Nanobody variants against Death on curing protein

The starting design is a nanobody of 121 residues with no settled position on its target, Death on curing protein, so none of its contacts can be relied on. All structures and outcomes here are computed, and none has been tested experimentally.

Target sequence: MAYRVVWSPKAVEDVEAIAAYIARDSPSYAAAVVQRVIEITSKLSEEAKHGRLIPEIEESTIIEQFAYSYRLIYRIESDIVTVAALIHGKRLLYLTD

Starting binder sequence: QVQLVETGGGLVQPGGSLRLSCTASGFTSGLYSDNWVRQAPGKGLEWLSSIYNFVAFATYADSVKGRFTISRDNAKNTLYLQMNSLQPDDTAVYFCARIDYYDVINPTTYWGQGTQVTVSS

Computed backbone of the complex, before any changes:
Amino acid sequence: MAYRVVWSPKAVEDVEAIAAYIARDSPSYAAAVVQRVIEITSKLSEEAKHGRLIPEIEESTIIEQFAYSYRLIYRIESDIVTVAALIHGKRLLYLTD
Amino acid sequence: QVQLVETGGGLVQPGGSLRLSCTASGFTSGLYSDNWVRQAPGKGLEWLSSIYNFVAFATYADSVKGRFTISRDNAKNTLYLQMNSLQPDDTAVYFCARIDYYDVINPTTYWGQGTQVTVSS
Repeated sequence: MAYRVVWSPKAVEDVEAIAAYIARDSPSYAAAVVQRVIEITSKLSEEAKHGRLIPEIEESTIIEQFAYSYRLIYRIESDIVTVAALIHGKRLLYLTD
Repeated sequence: QVQLVETGGGLVQPGGSLRLSCTASGFTSGLYSDNWVRQAPGKGLEWLSSIYNFVAFATYADSVKGRFTISRDNAKNTLYLQMNSLQPDDTAVYFCARIDYYDVINPTTYWGQGTQVTVSS
């Protein structure tokens, strides 16, 4: 089964914030992180279920994979994978609002 | 309605310089890359340089590395290509292109109309 993979507005904002943070010290590493995230998301159409359930939430549709030290969090619903957040590996996902 | 418009092409002597501009309008925010691509007479497209919208780090094709510089002015929604040490084999139509990654599997590529650069003595 192949999923359609799309970005949520929140996840786009997360990428922007993380890239800006990294680029203060290393623009090349910021670019590498963005590239790695794009590479992982491009594989989710076939490999979305190969990620790990997140420990913060008892929710089988919310899954993570790592891009370097960052948690790429996505949701699987029907035939759509939505990239939901990108957070640092030491941080917990907050589902507020 | 989204639009990319290139300007700055023209005739230049070997060893000369030109700066191309690409003005973007009608786009919403998101994750994308801006790219310069050229097509020499009778040849295919050659990807020259890319930059993501959130990162001030660019990549270059070996054929132009050290001679060409991509940059962006976000306040003006304008992408630039500074071309130095131009040679006759740099003669081509130069396009700017934006790749929007909203749909990761089928990203949308938007093209400008192109601007002619001719390098001859």

Numbering runs sequentially along each chain and follows no antibody scheme. Each design is made from, and compared with, the best one so far, the incumbent.

For the Val55Ile and Tyr102Ser variant, the predicted affinity declines. The binder gains a methylene group in CDR2 and loses an aromatic ring in CDR3. Neither version has a dependable pose, so contacts cannot tell us which edit matters.

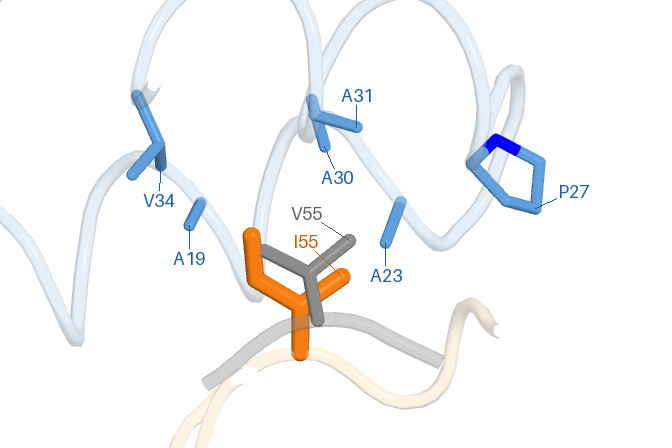
Binder edit Val55Ile near target Ala30, Ala31 and Val34, with the old side chain gray, the new one orange and target residues blue. Only one of the repeated predictions is pictured each time, with dashes for its possible hydrogen bonds; the text counts only contacts that most of the models share.

With Ala56Thr and Ile105Arg, the binder is predicted to hold the target less tightly. Threonine adds a branch and a hydroxyl in CDR2, while arginine replaces a compact CDR3 hydrophobe with a long, charged chain. Burying that charge could be costly, but the placement is too uncertain to say.

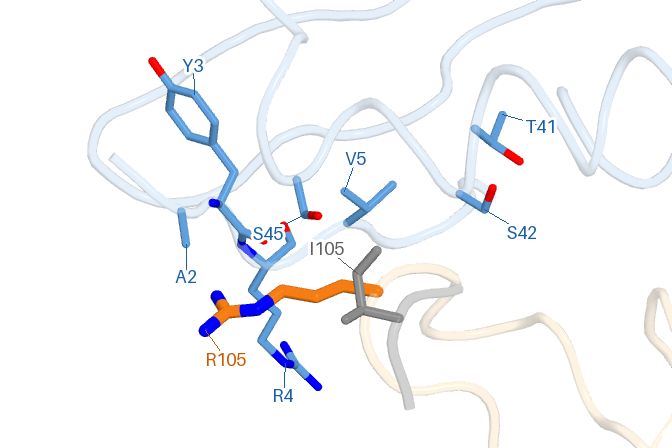
Binder edit Ile105Arg with target Arg4, Val5, Ser42 and Ser45.

The computed binding call for Tyr102Lys with Val104Phe is a loss. CDR3 trades a ring for a positive charge at one position and acquires a bulky ring at the other. No reliable pose emerges, and the two effects cannot be separated.

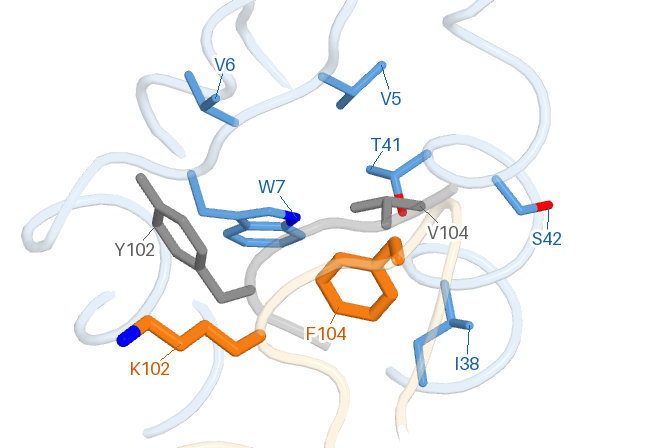
Binder edits Tyr102Lys and Val104Phe beside target Val5, Val6, Trp7 and Ile38.

Tyr102Trp alone modifies the binder next, and its predicted affinity falls. This CDR3 side chain stays aromatic but grows and loses its hydroxyl. Aromatic character by itself seems insufficient here, though there are no trustworthy contacts to show why.

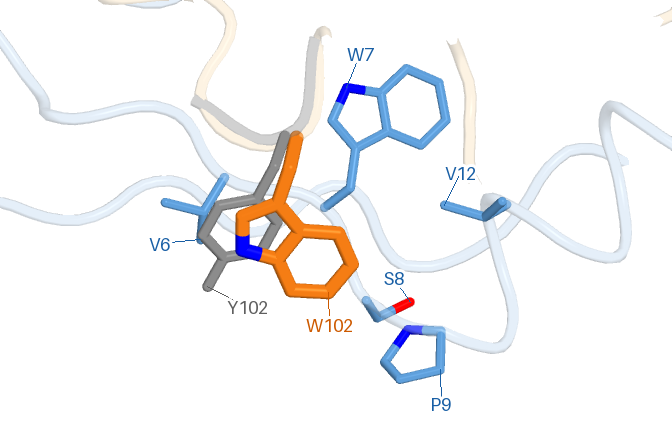
Binder edit Tyr102Trp near target Val6, Trp7, Pro9 and Val12.

Tyr101Leu with Asp103Trp amounts to a setback in predicted binding. CDR3 gives up a phenol and a negative charge for more hydrophobic side chains. The binder still has no definite position, so a greasier loop is apparently not enough to anchor it.

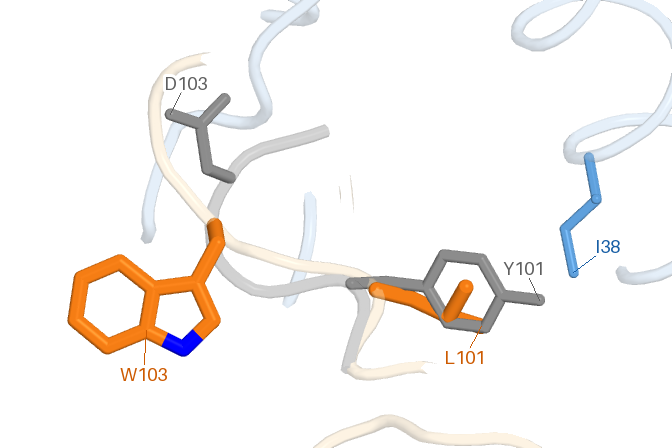
Binder edits Tyr101Leu and Asp103Trp near target Ile38, with the old binder laid onto the new pose.

Carrying Gly30Ser and Val104Ile, the modelled complex appears less stable than the incumbent. Serine restricts the backbone freedom that glycine allows in CDR1, and isoleucine lengthens a branched side chain in CDR3. The unresolved pose leaves the loss unexplained.

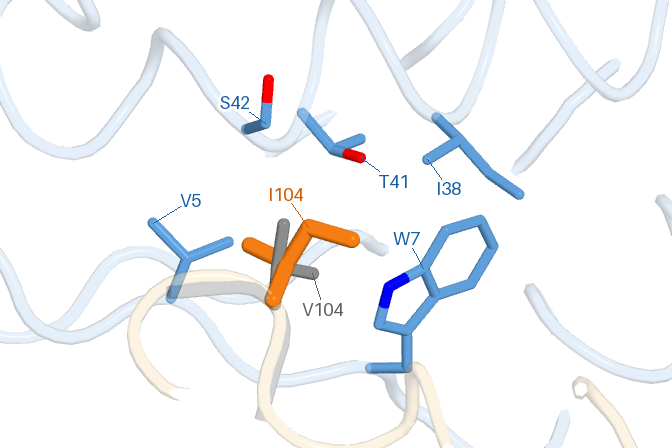
Binder edit Val104Ile among target Val5, Trp7, Ile38, Thr41 and Ser42.

For the Ala56Leu variant, the computed affinity drops. Like the earlier threonine, leucine enlarges this small CDR2 residue, this time with no accompanying edit. The position may prefer a small side chain, though no dependable pose shows what a larger one would run into.

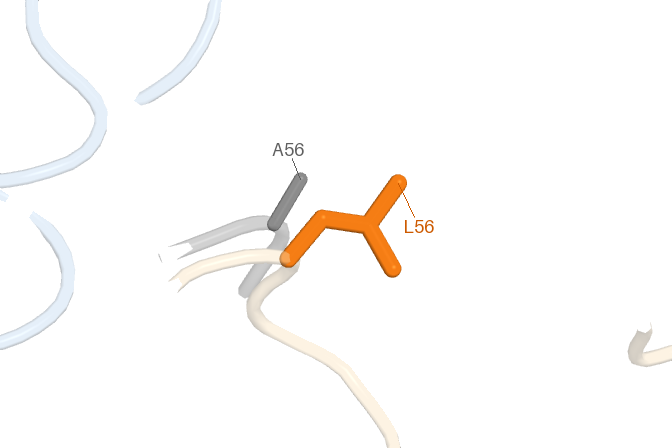
Binder edit Ala56Leu, with no target residue close enough to be drawn.

With Tyr101Gln and Ile105Gln, the binder is expected to grip the target less firmly. An aromatic and an aliphatic residue in CDR3 both become flexible, polar amides. Lost hydrophobic surface is a plausible cause, but neither version sits definitely enough to confirm it.

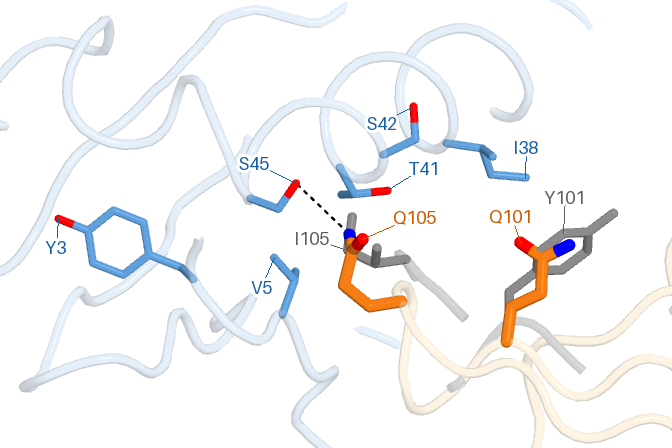
Binder edits Tyr101Gln and Ile105Gln near target Val5, Ile38, Ser42 and Ser45.

The binding prediction for Asp103Met is a loss. A short, acidic CDR3 side chain becomes longer, neutral and largely nonpolar. Since the edit comes alone, it suggests that the aspartate's charge or shape is useful, although the pose remains uncertain.

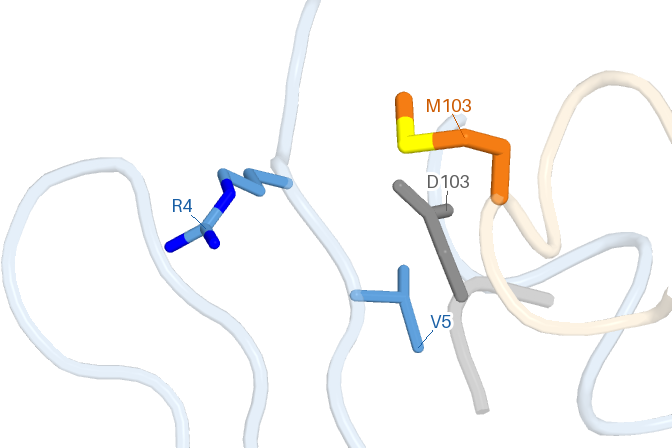
Binder edit Asp103Met beside target Arg4 and Val5.

Val55Asn and Tyr102Phe modify the binder together, and its expected affinity falls. A nonpolar CDR2 residue becomes an amide, and the CDR3 ring loses only its hydroxyl. Without a settled pose, either could be responsible.

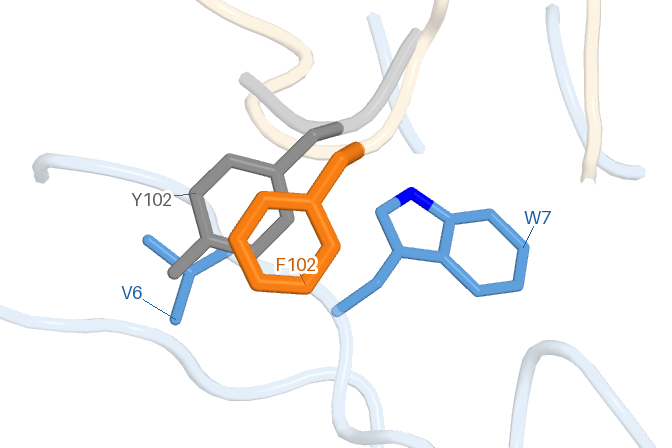
Binder edit Tyr102Phe beside target Val6 and Trp7.

Asp103Gln comes out as a setback in modelled binding. Glutamine can still form hydrogen bonds, so polarity alone does not seem to replace aspartate. Tryptophan, methionine and glutamine all remove the negative charge, a possible common cause that these unsettled poses cannot establish.

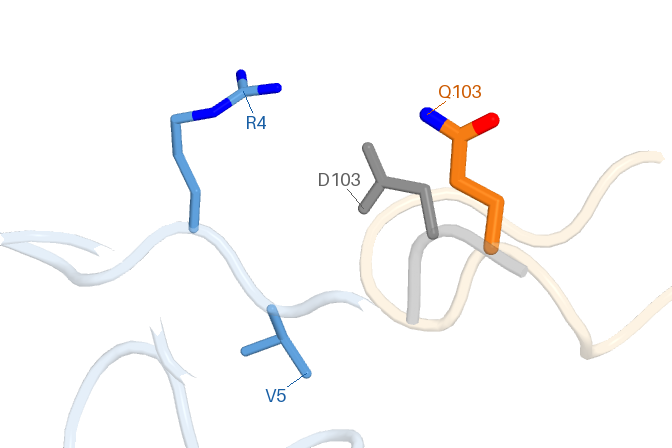
Binder edit Asp103Gln beside target Arg4 and Val5.

Carrying Tyr101Ile and Tyr102Ser, the complex is predicted to be less stable than the incumbent. Two adjacent CDR3 rings give way to smaller side chains, perhaps leaving less surface to bury. Again there are no reliable contacts to consult.

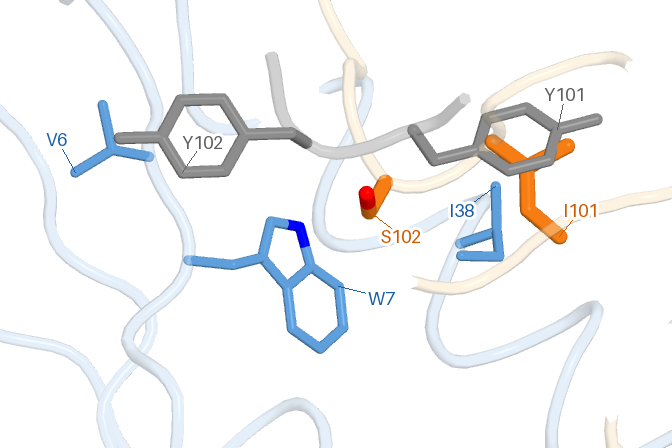
Binder edits Tyr101Ile and Tyr102Ser near target Val6, Trp7 and Ile38.

For the Phe57Tyr and Tyr102Gly variant, the computed affinity declines. A CDR2 ring gains a hydroxyl, while CDR3 loses a side chain and probably some rigidity. The placement is too vague to explain the result, and the starting design remains the incumbent.

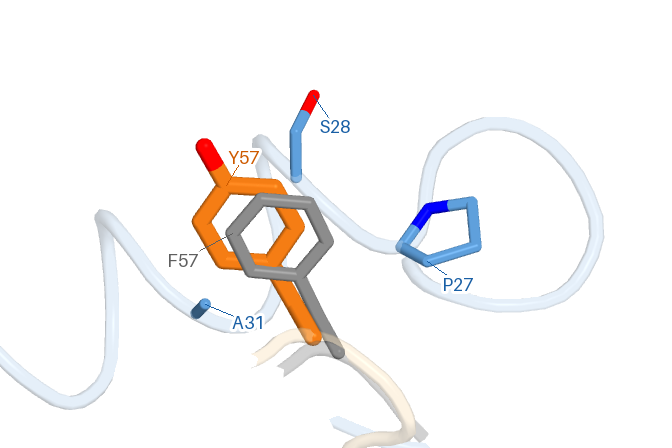
Binder edit Phe57Tyr near target Pro27, Ser28 and Ala31.

With Leu31Ile, the binder is predicted to bind more tightly, and this design becomes the incumbent. Where the leucine version had no definite position, Ile31 in CDR1 now rests against target Trp7, on a strand, and Val12 and Val15, on a helix. The two side chains are equal in size, but isoleucine branches closer to the backbone. That shape presumably fits this hydrophobic patch better, or steadies the loop that presents it.

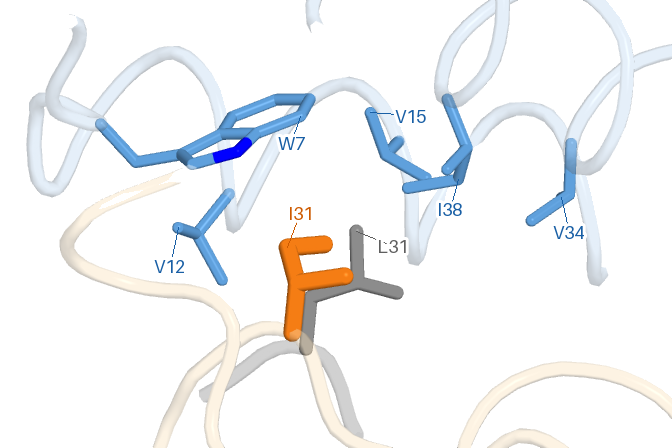
Binder edit Leu31Ile among target Trp7, Val12, Val15, Val34 and Ile38.

The computed binding call for Ser33Leu with Phe57Thr is a gain, and both edits are carried forward. Binder residue 33, in CDR1, makes no lasting contact with the target as either serine or leucine. Residue 57 touches target Ala31 before and after, while binder Tyr52 picks up a contact with target Val34. Leucine might help indirectly by supporting the neighboring loops, but neither edit can be given the credit alone.

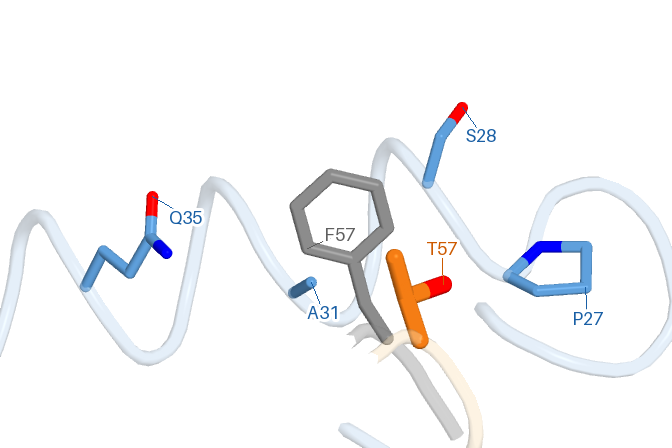
Binder edit Phe57Thr near target Pro27, Ser28, Ala31 and Gln35.

Phe54Met and Thr57Phe next alter CDR2, and the predicted affinity rises, giving a new incumbent. Met54 keeps the old ring's contacts with target Val15 and Glu16 and also reaches Val34, perhaps because a flexible chain can bend between the helices. The restored Phe57 spreads over target Pro27 and Ser28 as well as Ala31, and binder Tyr101 now meets target Ile38. Both edits add packing, so their shares are unknown. The return of phenylalanine does show that threonine is not needed for the improved pose.

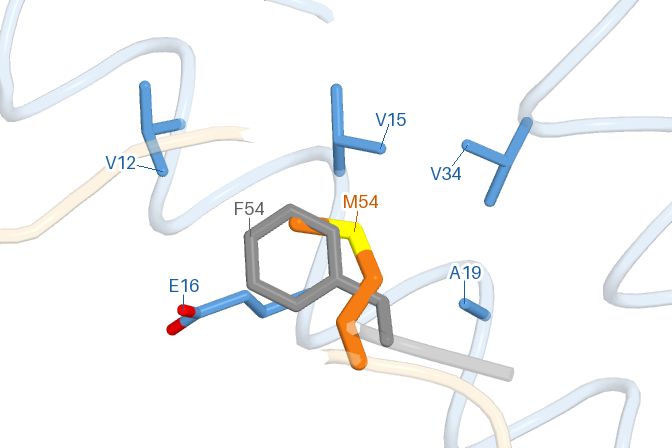
Binder edit Phe54Met among target Val15, Glu16, Ala19 and Val34.

Ile31Glu amounts to a large setback in predicted binding. Isoleucine lay against target Trp7, Val12 and Val15, and with glutamate the binder no longer has a dependable pose at all. The likely reason is that a carboxylate would have to shed its water to enter this nonpolar patch, with no opposite charge to compensate.

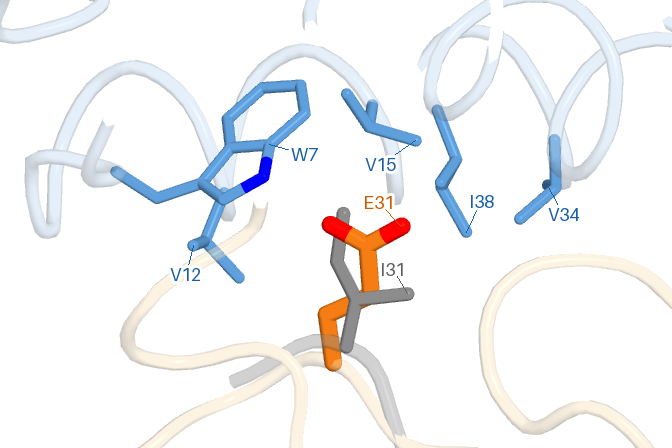
Binder edit Ile31Glu near target Trp7, Val12 and Val15, with the variant laid onto the earlier design's pose.

Carrying Tyr101Ile, the modelled complex appears far less stable than the incumbent. Isoleucine still touches target Ile38, as tyrosine did, but the surrounding interface shifts. Binder Ile31 loses target Val12, and binder Tyr52 and Met54 both lose target Val34. New contacts, from binder Val55 to target Val34 and binder Tyr102 to target Trp7, apparently do not compensate. The tyrosine may help seat the other loops in a way that a shorter aliphatic chain cannot.

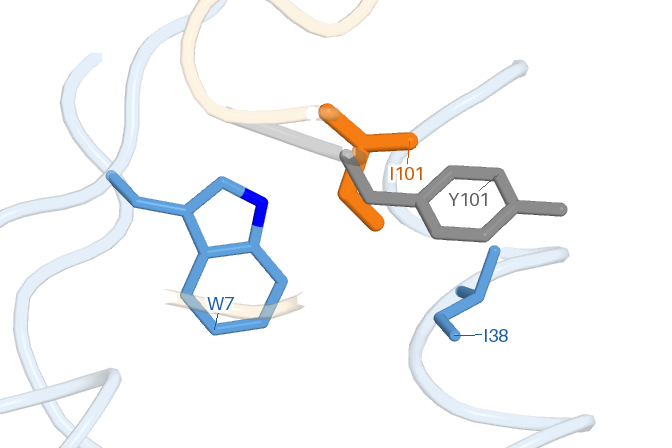
Binder edit Tyr101Ile beside target Trp7 and Ile38.

For the Tyr101Glu and Tyr102Leu variant, the predicted affinity declines sharply. Glu101 stays against target Ile38, placing a charge on a hydrophobic surface. Tyr102 lay on target Val6 and shared a backbone hydrogen bond with Trp7, whereas Leu102 only leans on Trp7. Leucine has the same backbone groups, so the missing bond suggests that the loop has moved. Binder Ile31 trades target Val12 for Ile38, while binder Tyr52 and Met54 lose target Ile38 and Val34, respectively. Either edit could drive this rearrangement.

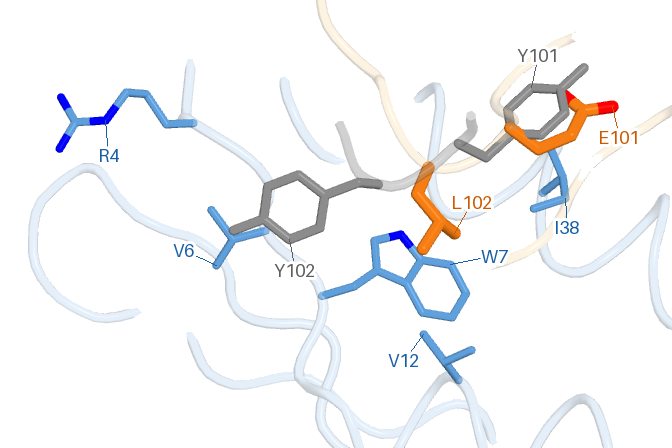
Binder edits Tyr101Glu and Tyr102Leu near target Val6, Trp7, Val12 and Ile38.

The best design overall is the one produced by Phe54Met and Thr57Phe. With position 57 back at phenylalanine, it differs from the start by Leu31Ile, Ser33Leu and Phe54Met. It is predicted to bind far better than the start, through a confidently modelled interface.

Final binder sequence: QVQLVETGGGLVQPGGSLRLSCTASGFTSGIYLDNWVRQAPGKGLEWLSSIYNMVAFATYADSVKGRFTISRDNAKNTLYLQMNSLQPDDTAVYFCARIDYYDVINPTTYWGQGTQVTVSS

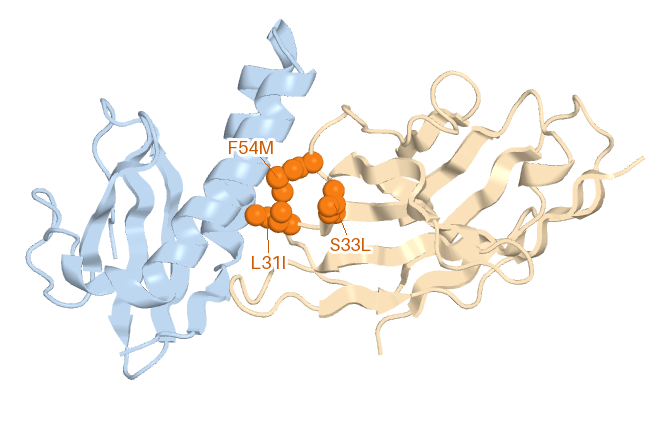
The whole final complex, with the target pale blue, the binder pale orange and the side chains that differ from the start as orange spheres.

The predictions favor a binder that covers the target's hydrophobic helical surface with closely fitted side chains. Binder position 31 does best as isoleucine, against target Trp7, Val12 and Val15. In CDR2, Tyr52 lies on target Val34 and Ile38 and hydrogen bonds to Gln35, and flexible Met54 spans target Val15, Glu16 and Val34. Compact binder Val55 covers target Ala30 and Ala31, and the ring of binder Phe57 extends over target Pro27, Ser28 and Ala31. Support for binder Leu33, Met54 and Phe57 comes only from paired edits, and Tyr52 is never varied.

The predictions also favor keeping CDR3 as it is, running along the target's strand. It wants tyrosine at 101, on target Ile38, and at 102, on target Val6, with backbone hydrogen bonds from binder Tyr102 to target Trp7 and from binder Val104 to target Val5. Binder Asp103 forms a salt bridge with target Arg4, which may explain why its neutral replacements fare worse. Branched hydrophobes suit the next two binder positions, with Val104 against target Val5, Trp7, Thr41 and Ser42, and Ile105 against target Val5, Ser42 and Ser45.

The binder changes most strongly disfavored by the predictions are glutamate at 31 and replacing the tyrosine at 101. It also seems best to avoid neutralizing Asp103, enlarging Ala56 or replacing Tyr102 and, on the weaker evidence of paired edits, adding bulk at 104 or polarity at 105.